Mutating a minibinder against a Methanosphaera endonuclease

The target is an endonuclease from an unclassified Methanosphaera.

Target sequence: MEEKAMVDKGNYCIVIEVKEDCDIRIGARGIVHFTSGYYVYVGSALNSLSKRIERHLSDSKRKHWHADYLLLNKNTQIMEVIYTYCTKKIECSIACEILKSSDDYIELFGCSDCNCISHLYYFREYCDAIKSSIASYEKNSYKAYTYLSPHTYGRNSQTHQESME

Starting binder sequence: MDEAEKELERRSENFLEDFSEEEKKEVMKELLEFLRKVKDTKDKEEVEKAAEEFVEKMEEKLPERAAPLALYVRLVAYFFVYRRINQ

The predicted pose of the binder on its target:
Amino acid sequence: MEEKAMVDKGNYCIVIEVKEDCDIRIGARGIVHFTSGYYVYVGSALNSLSKRIERHLSDSKRKHWHADYLLLNKNTQIMEVIYTYCTKKIECSIACEILKSSDDYIELFGCSDCNCISHLYYFREYCDAIKSSIASYEKNSYKAYTYLSPHTYGRNSQTHQESME
Amino acid sequence: MDEAEKELERRSENFLEDFSEEEKKEVMKELLEFLRKVKDTKDKEEVEKAAEEFVEKMEEKLPERAAPLALYVRLVAYFFVYRRINQ
């Protein structure tokens, strides 16, 4: 019976495009500068993965977390959500793997209760953000679920950007 | 229209990898019906209603898969519909 059930708990990466260099107020942290490009936000949801991701996708929510300020800004766009089902909170392990391939990060973003240096990592290239996020789950022996087909994430990011214009 | 449906099938391969062939057929049928209802709308309430109908059908037909399917149809709605409406 339950062998086929996926428990609605897990970890996620949200791949975010920042369209132009900008400064964004991030709650009590104040004004933070964002270079244009792609950011990977790492989180976990051990109460309800689906509700947490739905909340991140929503444009009608109160600004509560650091991520809310970023995601509600009109200069940003969610490009992909990559997630896995597990009952363990592995977001710091995921973040550590993503750090290794990232181009930069926003120091202590979303890190109120952990020892991670950040939960928000910067990539110049879209494809690298996607590959890093998928690889972080696979290196931890979890299946990465994504909206993108595995066949498309290794492609040139220009092709992806052209289809969006 | 056929291109959007083909794209949805291609993009769903990863999500459905662990589903049985019978489950894949049922899920894809209902995902395609959802897409057909909402692909040309600009009304976010219609999208929300269609997604809820999809979830209700999946709760009845595939209860062990309903939670991940509820999330997945919201991702489909976001990437196939909401991004178009908001551009």

However plausible, the structures and binding effects described here are computed, not measured.

The first variant carries p.Ala67Ile, in the binder's fourth helix, where alanine only grazes target Asp8. Predicted affinity is higher, and this becomes the working design, the basis for further mutation. Ile67 lies against target Met6, Val7 and Asp8, so its larger, branched side chain probably fills space that alanine left empty. Elsewhere, binder Arg11 gains target Leu148 and Ser149, while binder Asn14 leaves target Pro150 and binder Lys44 loses its salt bridge to target Asp59.

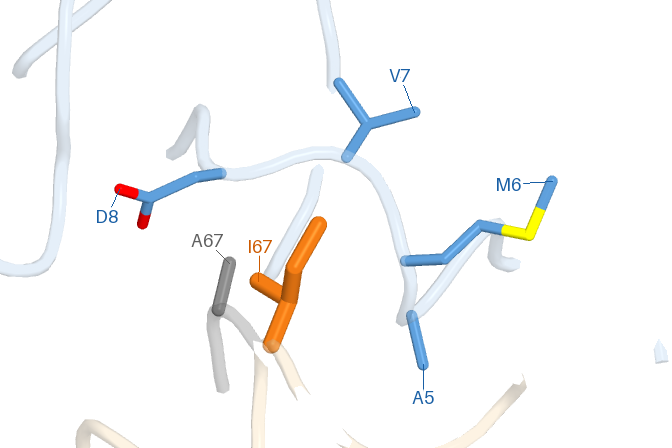
p.Ala67Ile beside target Met6, Val7 and Asp8, with the old side chain gray, the new one orange and target residues blue. Dashes in these pictures mark polar contacts in a single prediction; some don't hold up in repeat predictions, and the text doesn't count them.

Next, p.Ile67Pro replaces the isoleucine resting on that target loop. The variant comes out behind in the prediction, and Ile67 stays. Proline makes no lasting contact, and neighboring binder Pro68 loses target Tyr85. A compact ring probably cannot reach the loop, and consecutive prolines may strain the helix.

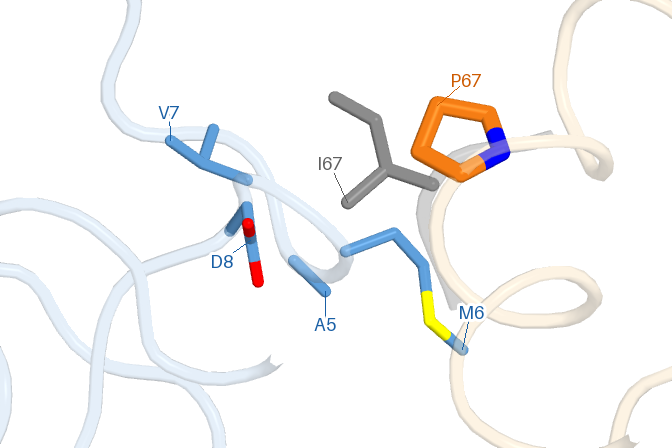
p.Ile67Pro beside target Met6, Val7 and Asp8.

In p.Glu7His + p.Asn14Asp + p.Glu64Met + p.Tyr78Asp, the main binder contact involved is Tyr78, which lies on target Leu57 and Ile78. Glu7 is free of the target, Asn14 skims target residues 143, 144 and 146, and Glu64 brushes target Met6. Predicted affinity is far lower, with no reliable placement of the binder. Putting a carboxylate against two hydrophobic side chains is a plausible cause, although the mutations cannot be separated.

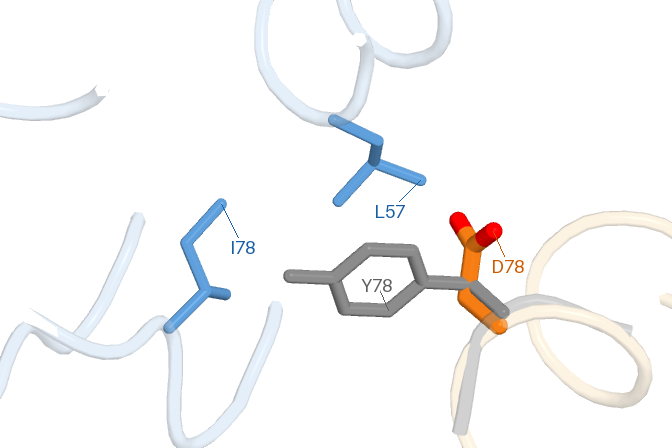
p.Tyr78Asp near target Leu57 and Ile78, shown in the working design's pose.

The variant p.Arg11Glu + p.Glu64Ile + p.Leu71Phe + p.Arg83Ala alters Arg11, which rests on target Leu148 and Ser149, and the peripheral Glu64. It also replaces Leu71, seated among target Leu49, Ser50, Ile53 and Tyr83, and Arg83, hydrogen-bonded to the backbone of target Ile78. It is expected to be a much weaker binder, and its position is uncertain. Charge reversal, crowding by phenylalanine and removal of a hydrogen-bond donor could each contribute.

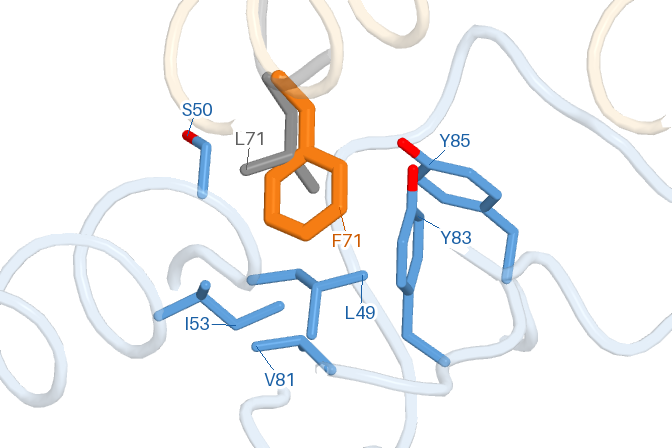
p.Leu71Phe among target Leu49, Ser50, Ile53 and Tyr83, shown in the working design's pose.

The mutation p.Leu75Met changes a fourth-helix leucine that meets Val81 and Tyr83 on a target strand. The prediction puts it behind the working design. Methionine keeps Val81 but loses Tyr83. Both side chains are hydrophobic, so shape probably matters here, with leucine's forked end suited to covering both partners.

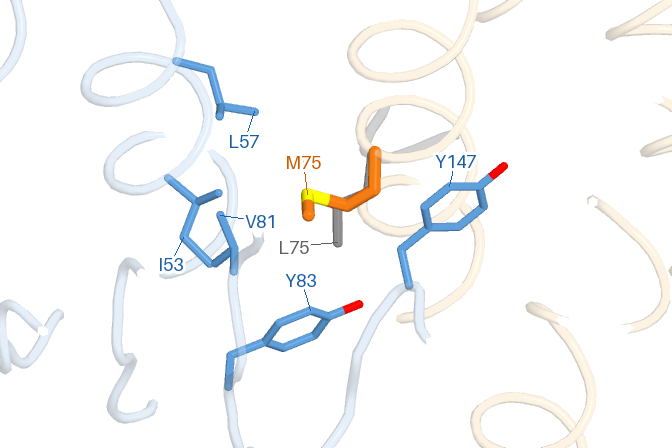
p.Leu75Met beside target Val81 and Tyr83.

With p.Arg11Ile + p.Ile67Leu + p.Phe79Tyr, the changes reach Arg11 on target Leu148 and Ser149, Ile67 on target residues 6 to 8, and Phe79 on target Met79, Glu80 and Tyr147. Predicted affinity falls sharply, and no dependable complex emerges. Losing arginine's reach, moving the branch point at 67 or burying a hydroxyl at 79 might be responsible.

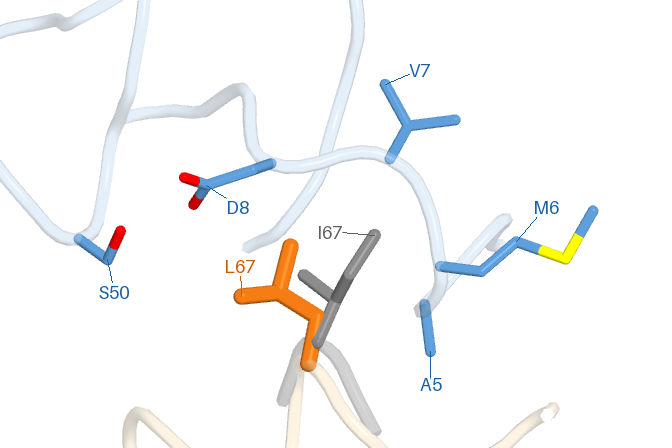
p.Ile67Leu near target Met6, Val7 and Asp8, shown in the working design's pose.

Tested alone, p.Arg11Gln replaces the first-helix arginine lying along target Leu148 and Ser149. This variant comes out far behind in the prediction and has no well-defined binding position. Glutamine is polar but shorter and uncharged, suggesting that arginine's length or charge matters. Its loss might also suffice to explain the earlier Glu11 and Ile11 results.

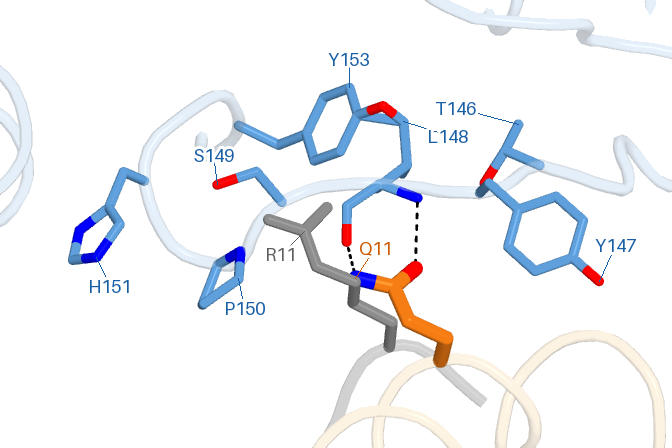
p.Arg11Gln beside target Tyr147, Leu148 and Ser149.

The combination p.Asn14Asp + p.Pro68Asp + p.Arg74Met changes the lightly engaged Asn14, along with Pro68, which touches target Met6 and Tyr85, and Arg74, which leans on target Glu54. A much weaker binder is expected, and the complex cannot be modelled with confidence. Aspartate may suit the largely nonpolar surface at 68 poorly, and methionine removes a positive charge beside Glu54, but neither effect is isolated.

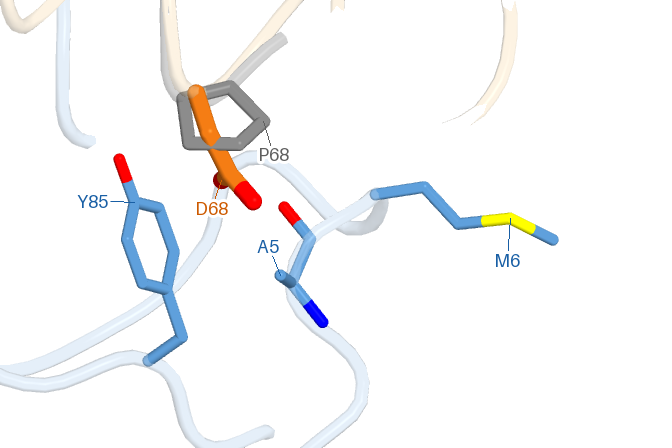
p.Pro68Asp near target Met6 and Tyr85, shown in the working design's pose.

In p.Glu64Gln + p.Pro68Gln + p.Phe80Met, all within the fourth helix, the old residues are Glu64 at the edge of target Met6, Pro68 on target Met6 and Tyr85, and Phe80 on target Tyr147. The variant comes out ahead in the prediction, and all three mutations enter the working design. Gln64 brushes target Lys4, Gln68 keeps Tyr85 and Met80 keeps Tyr147, while binder Arg11 loses target Ser149. These contacts do not explain the gain, though replacing proline may steady the helix.

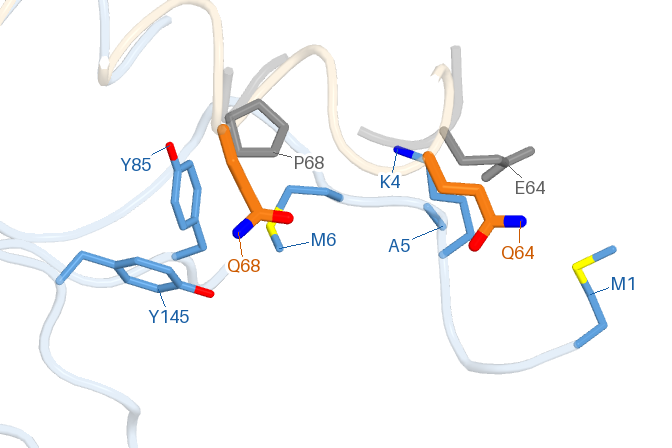
p.Pro68Gln + p.Glu64Gln near target Lys4, Met6 and Tyr85.

The variant p.Arg11Leu + p.Gln64Lys + p.Tyr78Met replaces Arg11, now against target Tyr147, Gln64 near target Lys4, and Tyr78 on target Leu57 and Ile78. Its predicted affinity is much lower, and the binder's placement is unresolved. Losing Arg11 is again a suspect, but so are the added positive charge near Lys4 and the missing aromatic ring at 78.

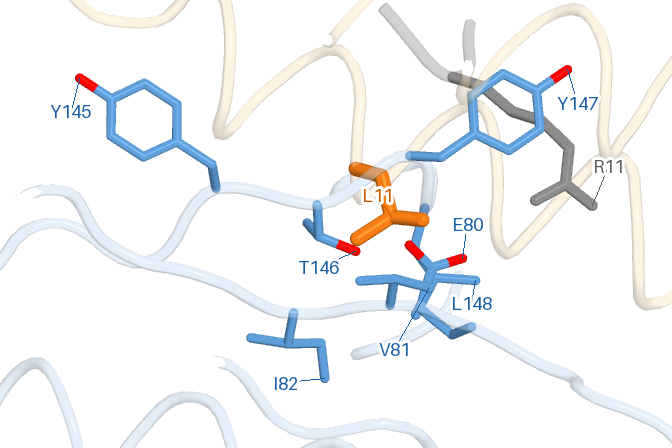
p.Arg11Leu near target Tyr145, Tyr147 and Leu148, shown in the working design's pose.

On its own, p.Gln64Arg changes a residue that only just reaches target Lys4. The prediction places it far behind, without a trustworthy arrangement of the two chains. Repulsion from Lys4 would fit both this result and the Lys64 variant, although so slight a contact hardly explains so large an effect.

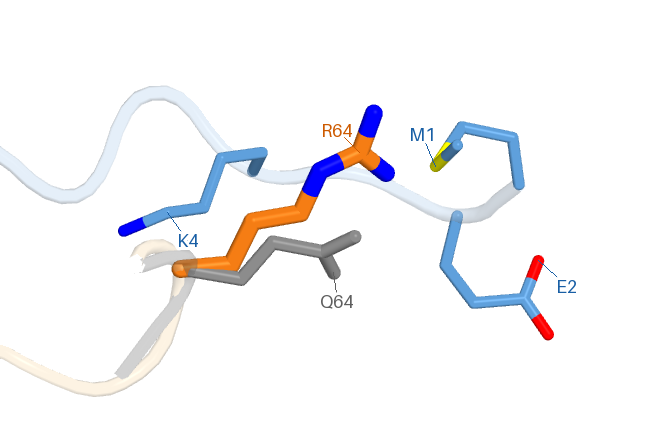
p.Gln64Arg near target Met1, Glu2 and Lys4, shown in the working design's pose.

In p.Arg74Lys + p.Leu75Phe + p.Asn86Asp, Arg74 starts on target Glu54, Leu75 on target Val81 and Tyr83, and Asn86 at the fringe of target Asp59. Predicted affinity is lower, and the binder docks differently. Lys74 forms a salt bridge with target Glu80, Phe75 meets target Tyr38, Met79 and Tyr126, and Asp86 has no steady partner. Perhaps phenylalanine is too bulky for leucine's site, or Asp86 is repelled by Asp59.

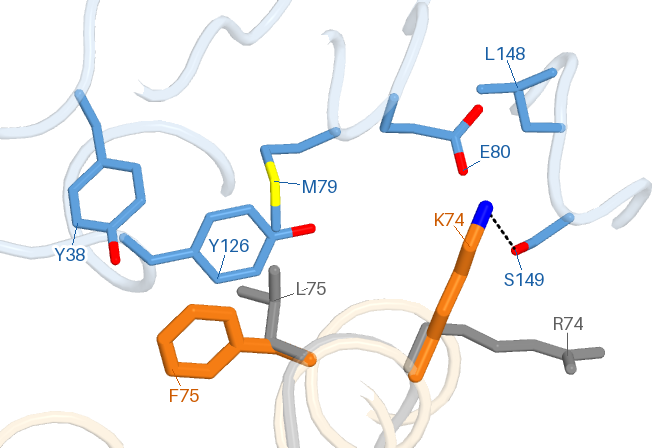
p.Leu75Phe + p.Arg74Lys near target Tyr38, Met79, Glu80 and Tyr126, with the earlier binder superposed on the variant's pose.

The mutation p.Asp18Glu lengthens a binder loop residue that forms a salt bridge with target Lys143. The variant is expected to be a far weaker binder, and its pose is unreliable. Because the charge is unchanged, the extra methylene may misplace the carboxylate or disturb the loop.

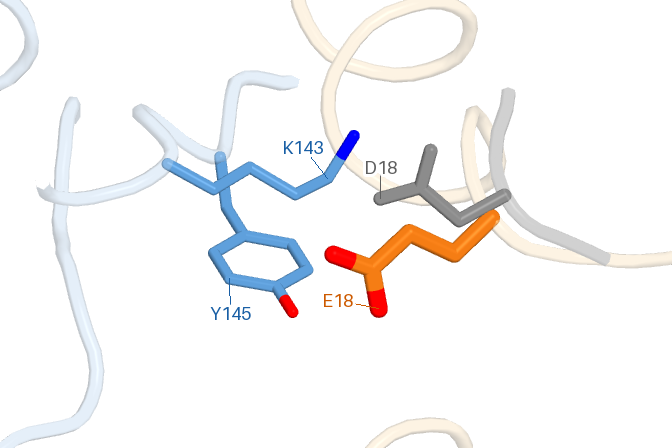
p.Asp18Glu near target Lys143 and Tyr145, shown in the working design's pose.

With p.Phe15Tyr, a hydroxyl is added to the first-helix ring that rests on target Tyr145. Predicted affinity drops steeply, and no convincing complex is found. The hydroxyl may lack room or a hydrogen-bond partner, but the known contact does not settle the cause.

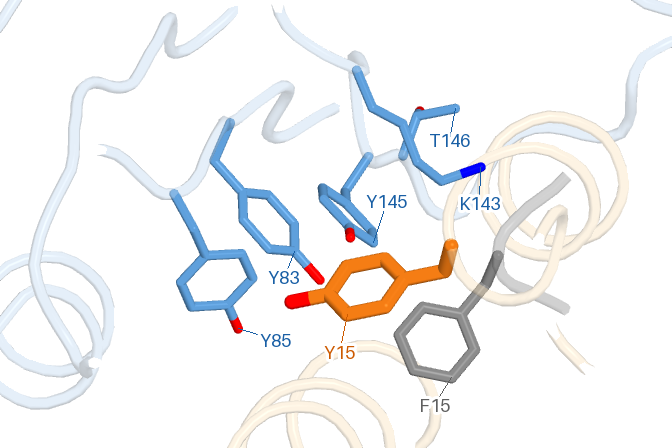
p.Phe15Tyr near target Lys143 and Tyr145, shown in the working design's pose.

The variant p.Glu7Gln + p.Ala51Lys + p.Ala70Glu + p.Arg74Lys changes three residues with no regular target contact, plus Arg74 on target Glu54. It is expected to be a stronger binder and becomes the working design. Binder Lys51, in the third helix, and Lys74 both form salt bridges with Glu54, and Lys74 also hydrogen-bonds to target Ser50. Glu70 grazes Ser50, while Gln7 remains free. The new charge pairs probably outweigh binder Glu48 approaching Glu54 and binder Phe15 leaving target Tyr145, though no single mutation can be credited. Lys74 also appeared in the Phe75 variant, so its value should be judged in context.

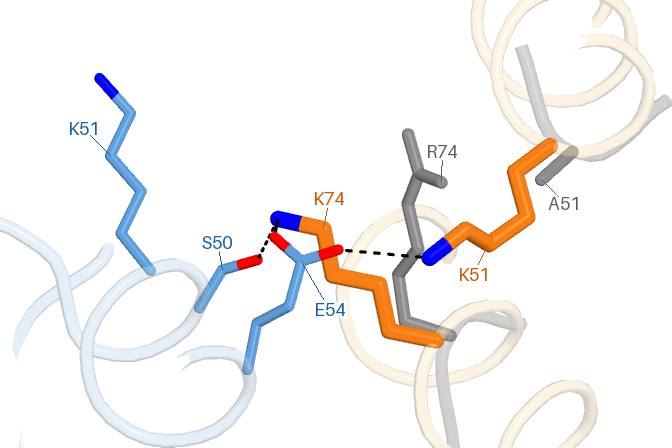
p.Arg74Lys + p.Ala51Lys beside target Ser50 and Glu54.

In p.Glu3Ala + p.Glu17Asp + p.Glu48Val + p.Lys51Tyr, Glu3 and Glu17 have no steady target partners, Glu48 sits near the like charge of target Glu54, and Lys51 pairs with that glutamate. The variant comes out far behind in the prediction. The binder shifts, bringing Tyr51 onto target Pro150, Val48 just up to target Pro150 and His151, and Asp17 near target Lys131, while Ala3 stays free. Losing the salt bridge may cost more than relieving the repulsion gains.

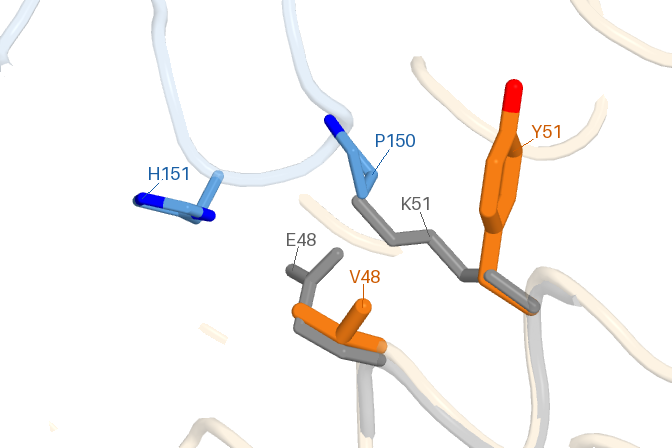
p.Glu48Val + p.Lys51Tyr near target Pro150 and His151, with the earlier binder superposed on the variant's pose.

The mutation p.Glu13Asp shortens a first-helix residue that makes no sustained target contact. Predicted affinity is essentially unchanged, and Glu13 is retained. Aspartate also stays clear of the target, as might be expected when an exposed position keeps its charge.

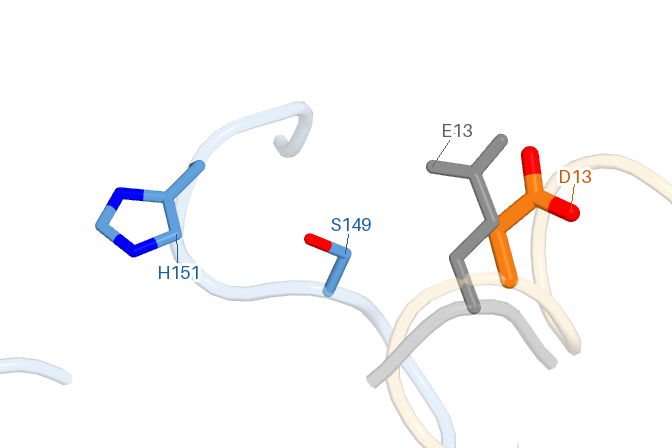
p.Glu13Asp with target Ser149 and His151.

The best design overall therefore carries p.Glu7Gln + p.Ala51Lys + p.Glu64Gln + p.Ala67Ile + p.Pro68Gln + p.Ala70Glu + p.Arg74Lys + p.Phe80Met. Its predicted affinity is far higher than that of the starting binder, and its interface is modelled with confidence.

Final binder sequence: MDEAEKQLERRSENFLEDFSEEEKKEVMKELLEFLRKVKDTKDKEEVEKAKEEFVEKMEEKLPQRAIQLELYVKLVAYFMVYRRINQ

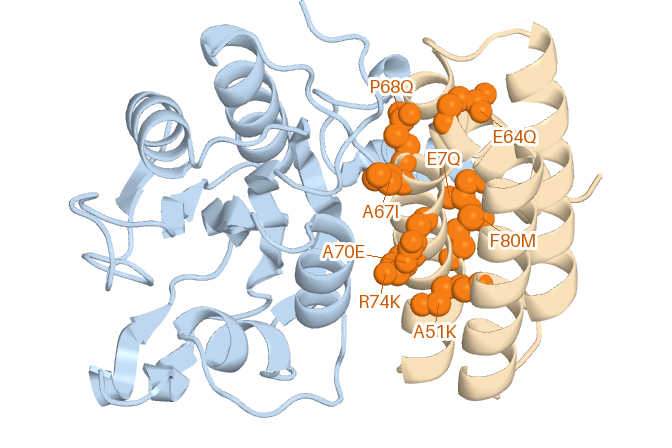
The final complex, with the target pale blue, the binder pale orange and side chains that differ from the start as orange spheres.

For this target, the predictions favor a binder whose fourth helix presents closely fitted hydrophobic side chains. Ile67 covers the target loop at residues 6 to 8, and Leu75 spans target Val81 and Tyr83; single mutations support both choices. Leu71 against target Leu49, Ile53 and Tyr83, Tyr78 against target Leu57 and Ile78, and Phe79 against target residues 78 to 80 complete the strip, though these were changed only in combinations. Binder Arg11, Tyr72, Val76, Phe79 and Met80 gather around target Tyr147.

At the margins, the predictions favor complementary polar groups: binder lysines at 51 and 74 for target Glu54, Lys44 for target Asp59, a short acidic Asp18 for target Lys143, and Arg83 for the backbone of target Ile78. Neutral glutamines are accommodated at 64 and 68. The predictions argue against replacing Arg11, placing a positive charge at 64 or proline at 67, and probably against introducing charge into the hydrophobic strip. Even conservative changes, such as Tyr15, Glu18 and Met75, lower predicted affinity, so each side chain needs to match its site in shape as well as chemistry.